# Designing a nanobody against the acetylase RimI

The target is ribosomal protein S18 acetylase RimI from Lachnospiraceae, or possibly one domain of it. The binder is a 121-residue nanobody.

Target sequence: MDINVFSKEYVVKKLQKDDIPEIYNLCSKNKLYYDYRPPYVTEQSIESDMKAVPLGKTISDKFYVGYFNGDKLVAILDLICRYPNPQAAYIGFFMVDADSQKQGIGSDIISQLSTVLVDNGFNTIQLAWVYGNPQAEAFWTKNGFVKFGDVCELKNYSVIRAKKEI

Starting nanobody: QVQLVESGGGLVQAGGSLRLSCAASGFTVSDYAMRWYRQAPGKEREWVAAIYTRGGRTYYADSVKGRFTISRDNAKNTVYLQMNSLKPEDTAVYYCNVDVLHPGRYFAEYWGQGTQVTVSA

In silico complex, binder last:
Amino acid sequence: MDINVFSKEYVVKKLQKDDIPEIYNLCSKNKLYYDYRPPYVTEQSIESDMKAVPLGKTISDKFYVGYFNGDKLVAILDLICRYPNPQAAYIGFFMVDADSQKQGIGSDIISQLSTVLVDNGFNTIQLAWVYGNPQAEAFWTKNGFVKFGDVCELKNYSVIRAKKEI
Amino acid sequence: QVQLVESGGGLVQAGGSLRLSCAASGFTVSDYAMRWYRQAPGKEREWVAAIYTRGGRTYYADSVKGRFTISRDNAKNTVYLQMNSLKPEDTAVYYCNVDVLHPGRYFAEYWGQGTQVTVSA
Repeated sequence: MDINVFSKEYVVKKLQKDDIPEIYNLCSKNKLYYDYRPPYVTEQSIESDMKAVPLGKTISDKFYVGYFNGDKLVAILDLICRYPNPQAAYIGFFMVDADSQKQGIGSDIISQLSTVLVDNGFNTIQLAWVYGNPQAEAFWTKNGFVKFGDVCELKNYSVIRAKKEI
Repeated sequence: QVQLVESGGGLVQAGGSLRLSCAASGFTVSDYAMRWYRQAPGKEREWVAAIYTRGGRTYYADSVKGRFTISRDNAKNTVYLQMNSLKPEDTAVYYCNVDVLHPGRYFAEYWGQGTQVTVSA
């Protein structure tokens, strides 16, 4: 997939190690996210996230990208292709800059991503959000994601899985 | 590689008992909620029991409460379903299930292949 077609409004770039301070600045402003999903972000955790892939995937299946308005990073997307199955794409992380908040920035990005994924033969997008986080539930439900399966308890929080048929 | 392998199914008379095992590999069973489901011929898969991470709390479907017990053995990385006072209505394929968090926040659901339990009148 060509990341240049991910957005008509924003320049989309693969995020690199040198981008970590800017990524950290975006993430650290979203305290509510980390209150629901500890631990709090660090530059080390960002570097680890940039390299992480699920079992059976490689870095070639991963898109860890930033959405830029001019020189300003406005959103981060972590996408794994063909996971957990060959027709699905998985959103591991998606965050919109709190200071750049306009109604619909996140929804526009997800809508255009869905179109790109359909054009590349995908039929679903999957993710999980922290159970009990009302902002996450509202955003993903608004964007056509439907909860499935049971709440999944972890040590410090629980998650609920969701999918969007595209 | 995450894998779940069920065993211990078989033919048993009503009122009898069976113990099912779910041997897990690729993750640690104490780190995740583990679940049993069952599916009778021509019916939808239904939840039976769960064992949760915090405090080892257990939950059961009303149809099996008091008769079935879910437990785990962390040393063997195995989850059990002890089924007592079995009824013909308990006849089904029994499945073990888990949702695993992989590095990078990638969640995936896994199922075993199932083990047949048949309860004769």

The site has two main parts. One is a largely acidic loop running from target Asp150 to Ser158, with Arg161 nearby. The other is a surface of strands and loops that includes target Pro54, Lys62, Asp78, Ile80 and Tyr90. Numbering is sequential along each chain and follows no antibody scheme.

None of these nanobodies has been made or tested, so all structures and binding effects are computed. Each step makes substitutions in the running best, which is initially the starting nanobody.

## Step 1

Might the Asp99Phe variant be expected to bind the target more poorly? No; binding should be similar, and the starting design stays.

In CDR3, Asp99 rests against target Cys152 and Arg161 and forms a salt bridge with the arginine. Phenylalanine keeps the packing but loses the bridge. New hydrogen bonds from CDR1 to the target loop's backbone may compensate.

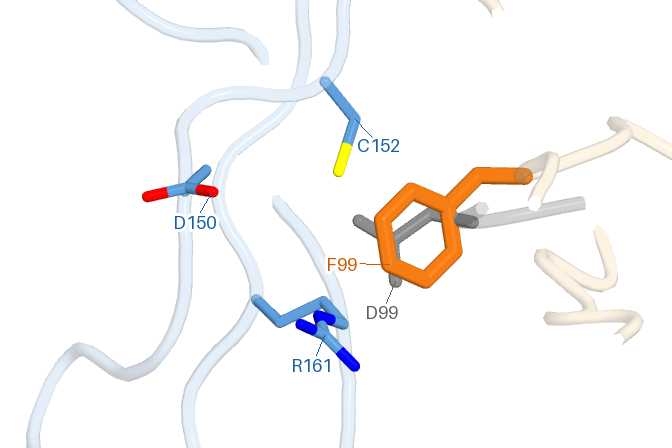
Asp99Phe beside target Asp150, Cys152 and Arg161, with the old side chain gray, the new one orange and target residues blue. Dashes in these pictures mark polar contacts in a single prediction; only those that persist from model to model count as bonds in the text.

## Step 2

Assess whether Tyr52Asp/Tyr106Thr/Phe107Val damages predicted binding. It does; binding suffers, and the variant is dropped.

The complex cannot be modelled reliably, so the new contacts are unknown. In the running best, Tyr52 in CDR2 lies against target Glu153, which could repel an aspartate. Tyr106 and Phe107 in CDR3 cover a broad, largely nonpolar surface that smaller side chains may leave unfilled.

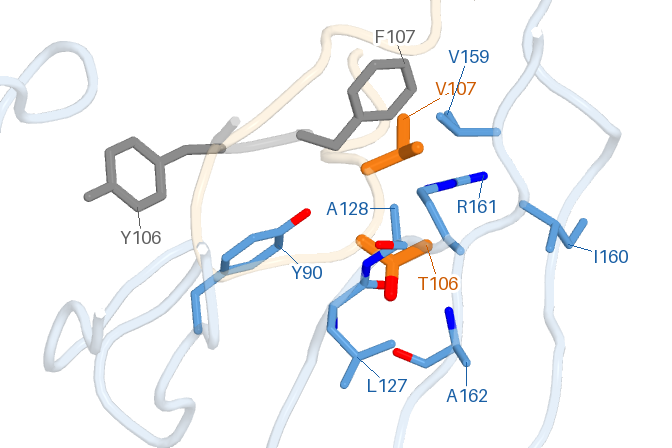
Tyr106Thr and Phe107Val laid onto the earlier design's pose, near target Tyr90, Ala128, Val159 and Arg161.

## Step 3

Say whether Asp99Leu raises predicted binding. It does, and this variant becomes the running best.

Leucine gives up the salt bridge but still packs against target Cys152 and Arg161, while binder Arg105 gains contact with target Gly92. Position 99 apparently needs no charge. The contacts do not show why leucine outperforms phenylalanine.

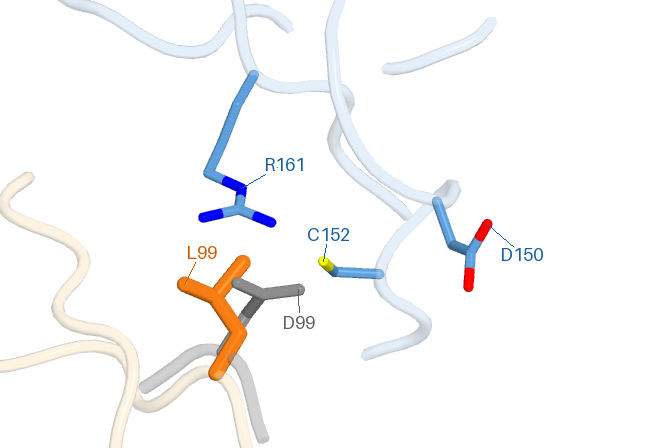
Asp99Leu with target Asp150, Cys152 and Arg161.

## Step 4

Does the Arg105Trp/Glu109Gln variant lose affinity for the target? No, predicted affinity is preserved, and the running best stands.

These CDR3 substitutions remove salt bridges to target Asp49 and Arg161, respectively, and Gln109 finds no lasting partner. Trp105 settles against target Ala128, Val130, Tyr157 and Val159, so nonpolar packing may offset the lost charge pairs.

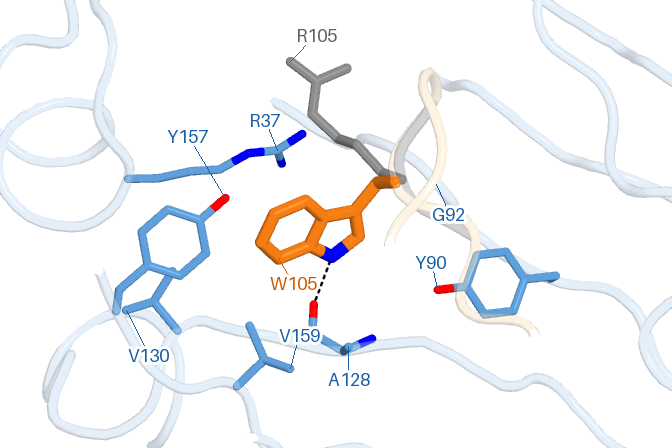
Arg105Trp among target Arg37, Tyr90, Ala128, Val130, Tyr157 and Val159.

## Step 5

Might Arg57Met/Tyr106Leu/Tyr110Phe be expected to weaken binding? Yes, much poorer binding is expected, so it is set aside.

No trustworthy pose emerges. Methionine cannot keep the salt bridge from Arg57 in CDR2 to target Glu153, and leucine cannot supply Tyr106's hydrogen bonds to target Lys62 and Asp78. Tyr110 in CDR3 only grazes target Leu55 to begin with, making it a less likely cause.

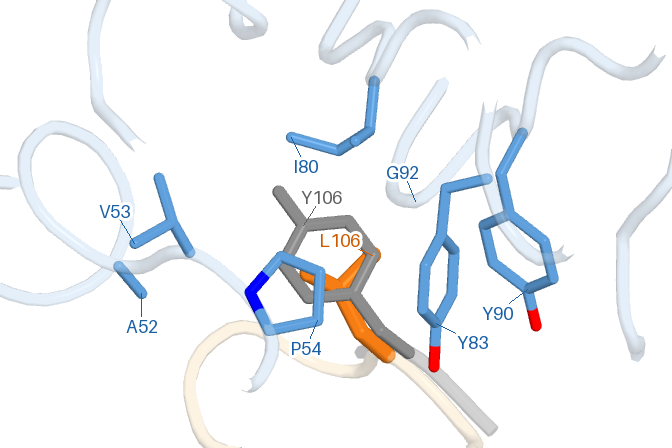
Tyr106Leu with target Val53, Pro54, Ile80, Tyr83 and Tyr90.

## Step 6

Assess whether Arg35Tyr/Leu99Met/Tyr106Glu harms binding in the model. It does, severely, and the running best is unchanged.

The binding arrangement is again uncertain. Tyrosine cannot replace the salt bridge between Arg35 in CDR1 and target Asp150. Glu106 would bring negative charge near target Asp78 and nonpolar Ile80. Any effect of exchanging leucine for methionine beside target Cys152 is masked.

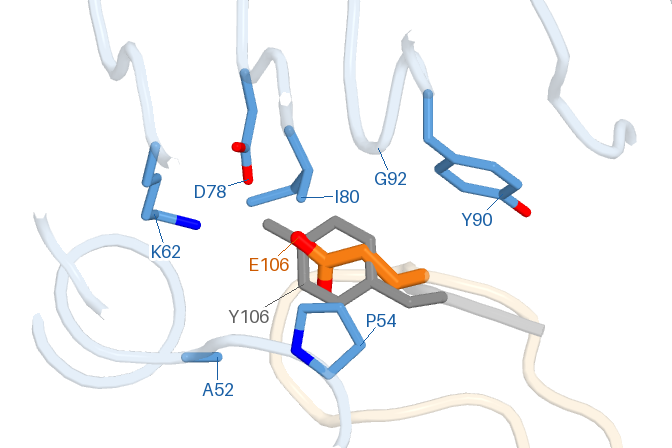
Tyr106Glu with target Pro54, Lys62, Asp78, Ile80 and Tyr90.

## Step 7

Say whether Ala33Lys/Pro103Ala strengthens computed binding. It does, by a large margin, and both substitutions are carried forward.

Ala33 in CDR1 only brushes target Glu153, whereas lysine forms a salt bridge with target Asp150 and a hydrogen bond to the backbone of Val151. Position 103 in CDR3 makes little contact either way. Removing proline may let the loop relax, however: binder Gly104 now hydrogen-bonds to target Arg37, and binder Arg105 no longer crowds that like charge. Either substitution could account for the gain.

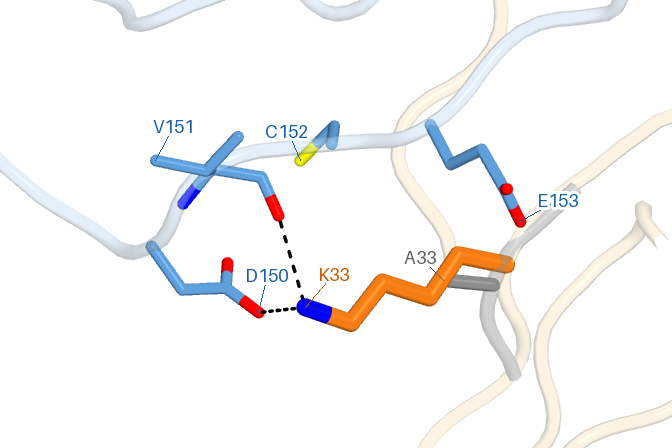
Ala33Lys beside target Asp150, Val151, Cys152 and Glu153.

## Step 8

Does the Phe107Tyr variant lose affinity? Yes, predicted affinity falls, and phenylalanine stays.

Both residues pack against target Ala128, Leu154 and Val159, and their backbones hydrogen-bond to target Tyr83 and Tyr90. These unchanged contacts do not explain the loss. Possibly the added hydroxyl sits poorly in a nonpolar patch.

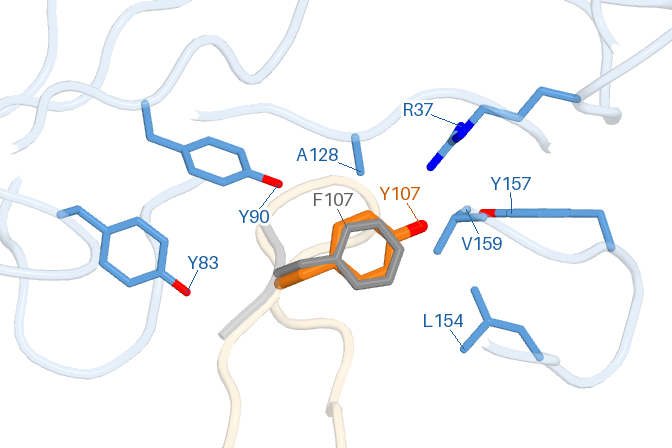
Phe107Tyr among target Tyr83, Tyr90, Ala128, Leu154 and Val159.

## Step 9

Might Lys33Gly/Leu99Ile/Phe107Leu be expected to bind more poorly? No; it should bind better, and it becomes the running best.

Gly33 trades lysine's salt bridge for a backbone-to-backbone hydrogen bond with target Glu153, and binder Asp31 pairs similarly with target Lys155. This suggests that CDR1 lies closer along the target loop. Ile99 keeps target Cys152 but releases Arg161, which Leu107 adds to the contacts phenylalanine made. No substitution can be credited alone.

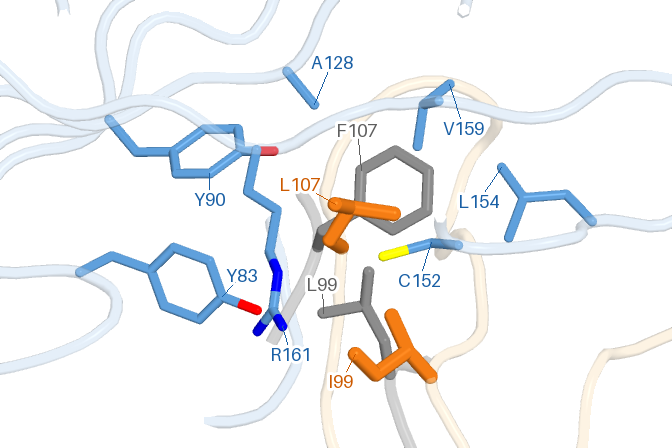
Phe107Leu and Leu99Ile with target Tyr90, Ala128, Cys152, Leu154, Val159 and Arg161.

## Step 10

Assess whether Asp31Phe damages predicted binding. It doesn't; binding is stable, and Asp31 is retained.

This CDR1 position packs against target Lys155 with either side chain. Its backbone hydrogen bond disappears, while binder Tyr52 gains one to target Asp150, perhaps balancing the loss.

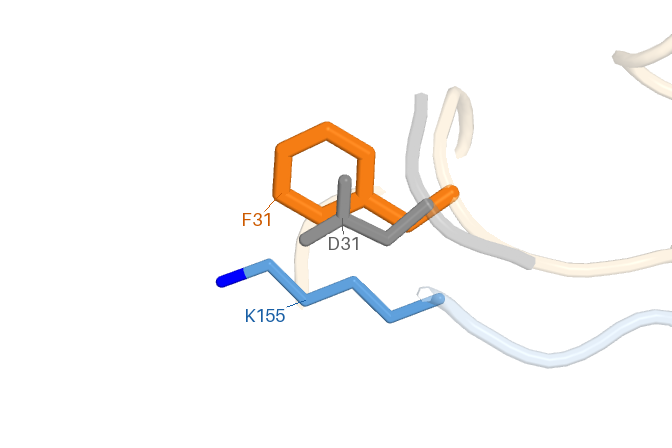
Asp31Phe next to target Lys155.

## Step 11

Say whether Gly33Ala/Ala103Pro improves binding in the model. It doesn't; it lowers it sharply, and neither reversion is kept.

Ala33 preserves the backbone bond to target Glu153, and position 103 still only skims target Ala52. Nearby, binder His102 loses its hold on target Val53 and Pro54, and binder Arg105 again approaches target Arg37. Together with step 7, this suggests that proline constrains CDR3 unfavorably, although it is never changed alone.

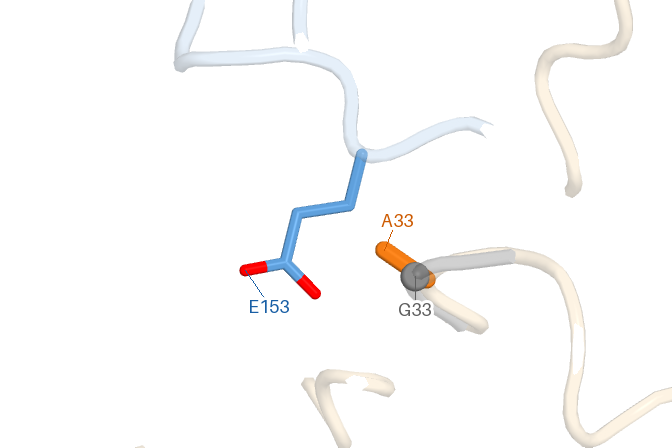
Gly33Ala next to target Glu153.

## Step 12

Does the Gly33Glu/Leu101Phe variant lose affinity? Yes, the predicted loss is large, and the running best stands.

Glu33 loses the backbone bond to target Glu153, and binder Arg35 loses its bridge to target Asp150. An extra negative charge probably suits this acidic loop poorly. In CDR3, Phe101 touches target Leu154 and Tyr157 just as leucine does.

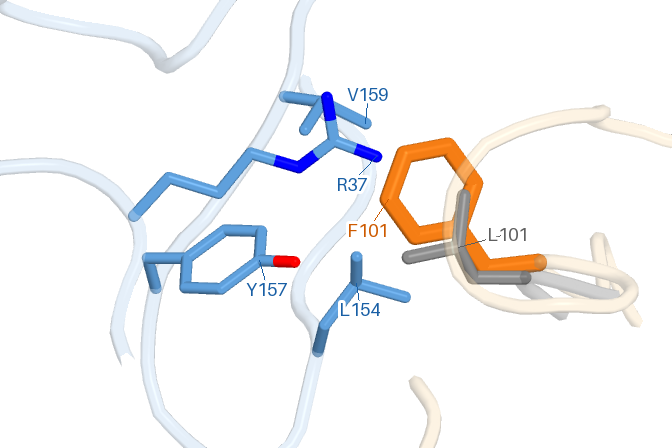
Leu101Phe with target Arg37, Leu154, Tyr157 and Val159.

## Step 13

Might Gly33Ala/Tyr52Phe/His102Trp be expected to weaken binding? Yes, poorer binding is expected, so the variant is dropped.

Positions 33, 52 and 102 lose hydrogen bonds to the backbone of target Glu153, Val151 and Val53, respectively. The bridge from binder Arg35 to target Asp150 also goes. Trp102 adds packing against target Leu55, apparently too little to compensate.

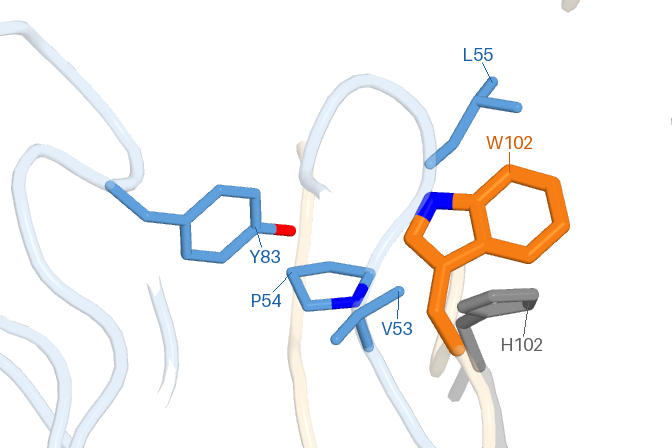
His102Trp with target Val53, Pro54, Leu55 and Tyr83.

## Step 14

Assess whether Arg35Lys/Arg105Leu/Tyr106Asn harms computed binding. It does, greatly, and none is carried forward.

Lys35 keeps the bridge to target Asp150. Leu105 gains backbone hydrogen bonds but forfeits bridges to target Asp49 and Asp78. Asn106 touches only target Tyr90, abandoning tyrosine's wide network. Since an uncharged residue at 105 is tolerated in step 4, Tyr106Asn is the likeliest cause.

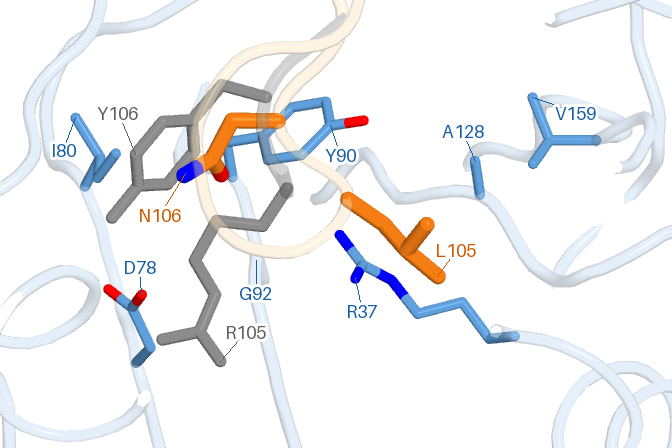
Tyr106Asn and Arg105Leu with target Arg37, Asp78, Ile80, Tyr90 and Gly92.

## Step 15

Say whether Leu101Phe alone raises predicted binding. It doesn't; it lowers it, and leucine stays.

The ring still meets target Leu154 and Tyr157, but binder Tyr52 and Arg54 lose hydrogen bonds to that loop's backbone, perhaps because the extra bulk shifts it. The drop is smaller than in step 12, implying that Gly33Glu carries its own cost.

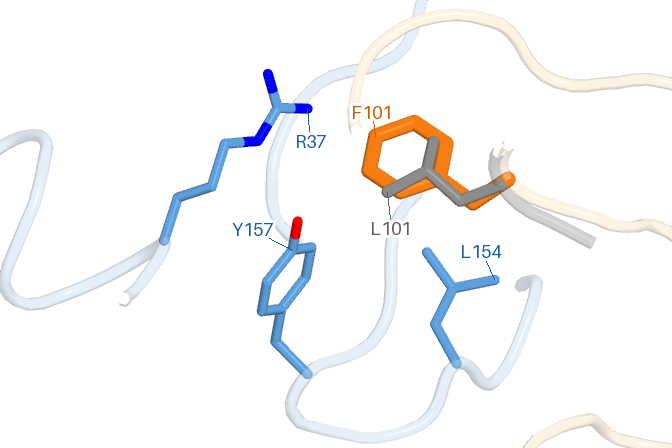
Leu101Phe beside target Arg37, Leu154 and Tyr157.

## Step 16

Does the Tyr32Arg/Tyr52Leu/Tyr106Leu variant lose affinity? Yes, predicted affinity falls steeply, and the variant is set aside.

Arg32 in CDR1 keeps tyrosine's contact with target Leu154, while Leu52 loses the hydrogen bond to target Val151. Leu106 retains some nonpolar packing but no bonds to target Ala52, Lys62 or Asp78, suggesting that hydrophobicity alone is insufficient here.

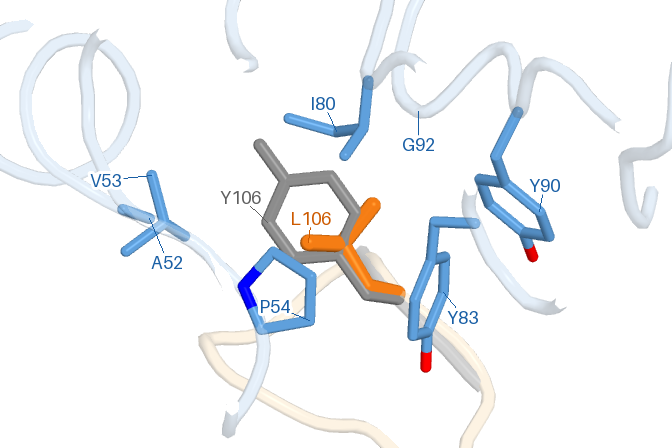
Tyr106Leu among target Ala52, Val53, Pro54, Ile80 and Tyr90.

## What this target wants from a binder

The best design comes from step 9. It carries Ala33Gly/Asp99Ile/Pro103Ala/Phe107Leu relative to the start and is predicted to bind far better, with a confidently modelled interface.

Final nanobody: QVQLVESGGGLVQAGGSLRLSCAASGFTVSDYGMRWYRQAPGKEREWVAAIYTRGGRTYYADSVKGRFTISRDNAKNTVYLQMNSLKPEDTAVYYCNVIVLHAGRYLAEYWGQGTQVTVSA

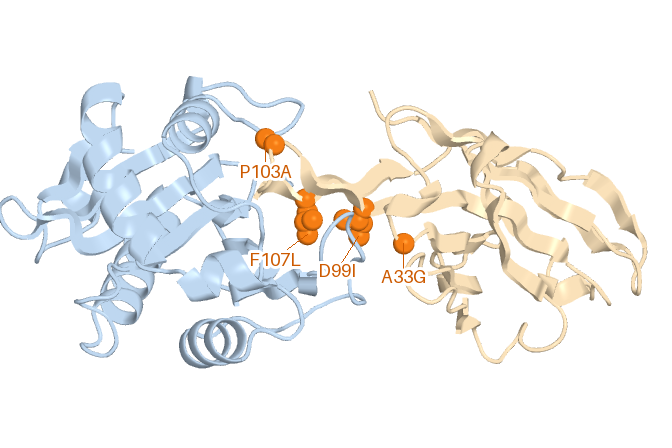
The final complex, with the target pale blue, the binder pale orange and side chains that differ from the start as orange spheres.

The predictions favor tyrosine at binder position 106, where the ring packs against target Pro54, Ile80 and Tyr90 and the hydroxyl can reach Lys62 and Asp78. Every variant replacing it fares worse, though each includes other substitutions. Around it, they favor aliphatic side chains at 99, 101 and 107, histidine at 102 and alanine at 103. Arg105 pairs with target acids, although a tryptophan variant performs comparably.

Along the target's acidic loop, they favor positive charge at binder positions 35 and 54, hydrogen bonding from Tyr52 and Thr53, and glycine at 33, where lysine also features in an improved design. They argue against glutamate at 33, phenylalanine at 101, tyrosine at 107 and, less certainly, proline at 103.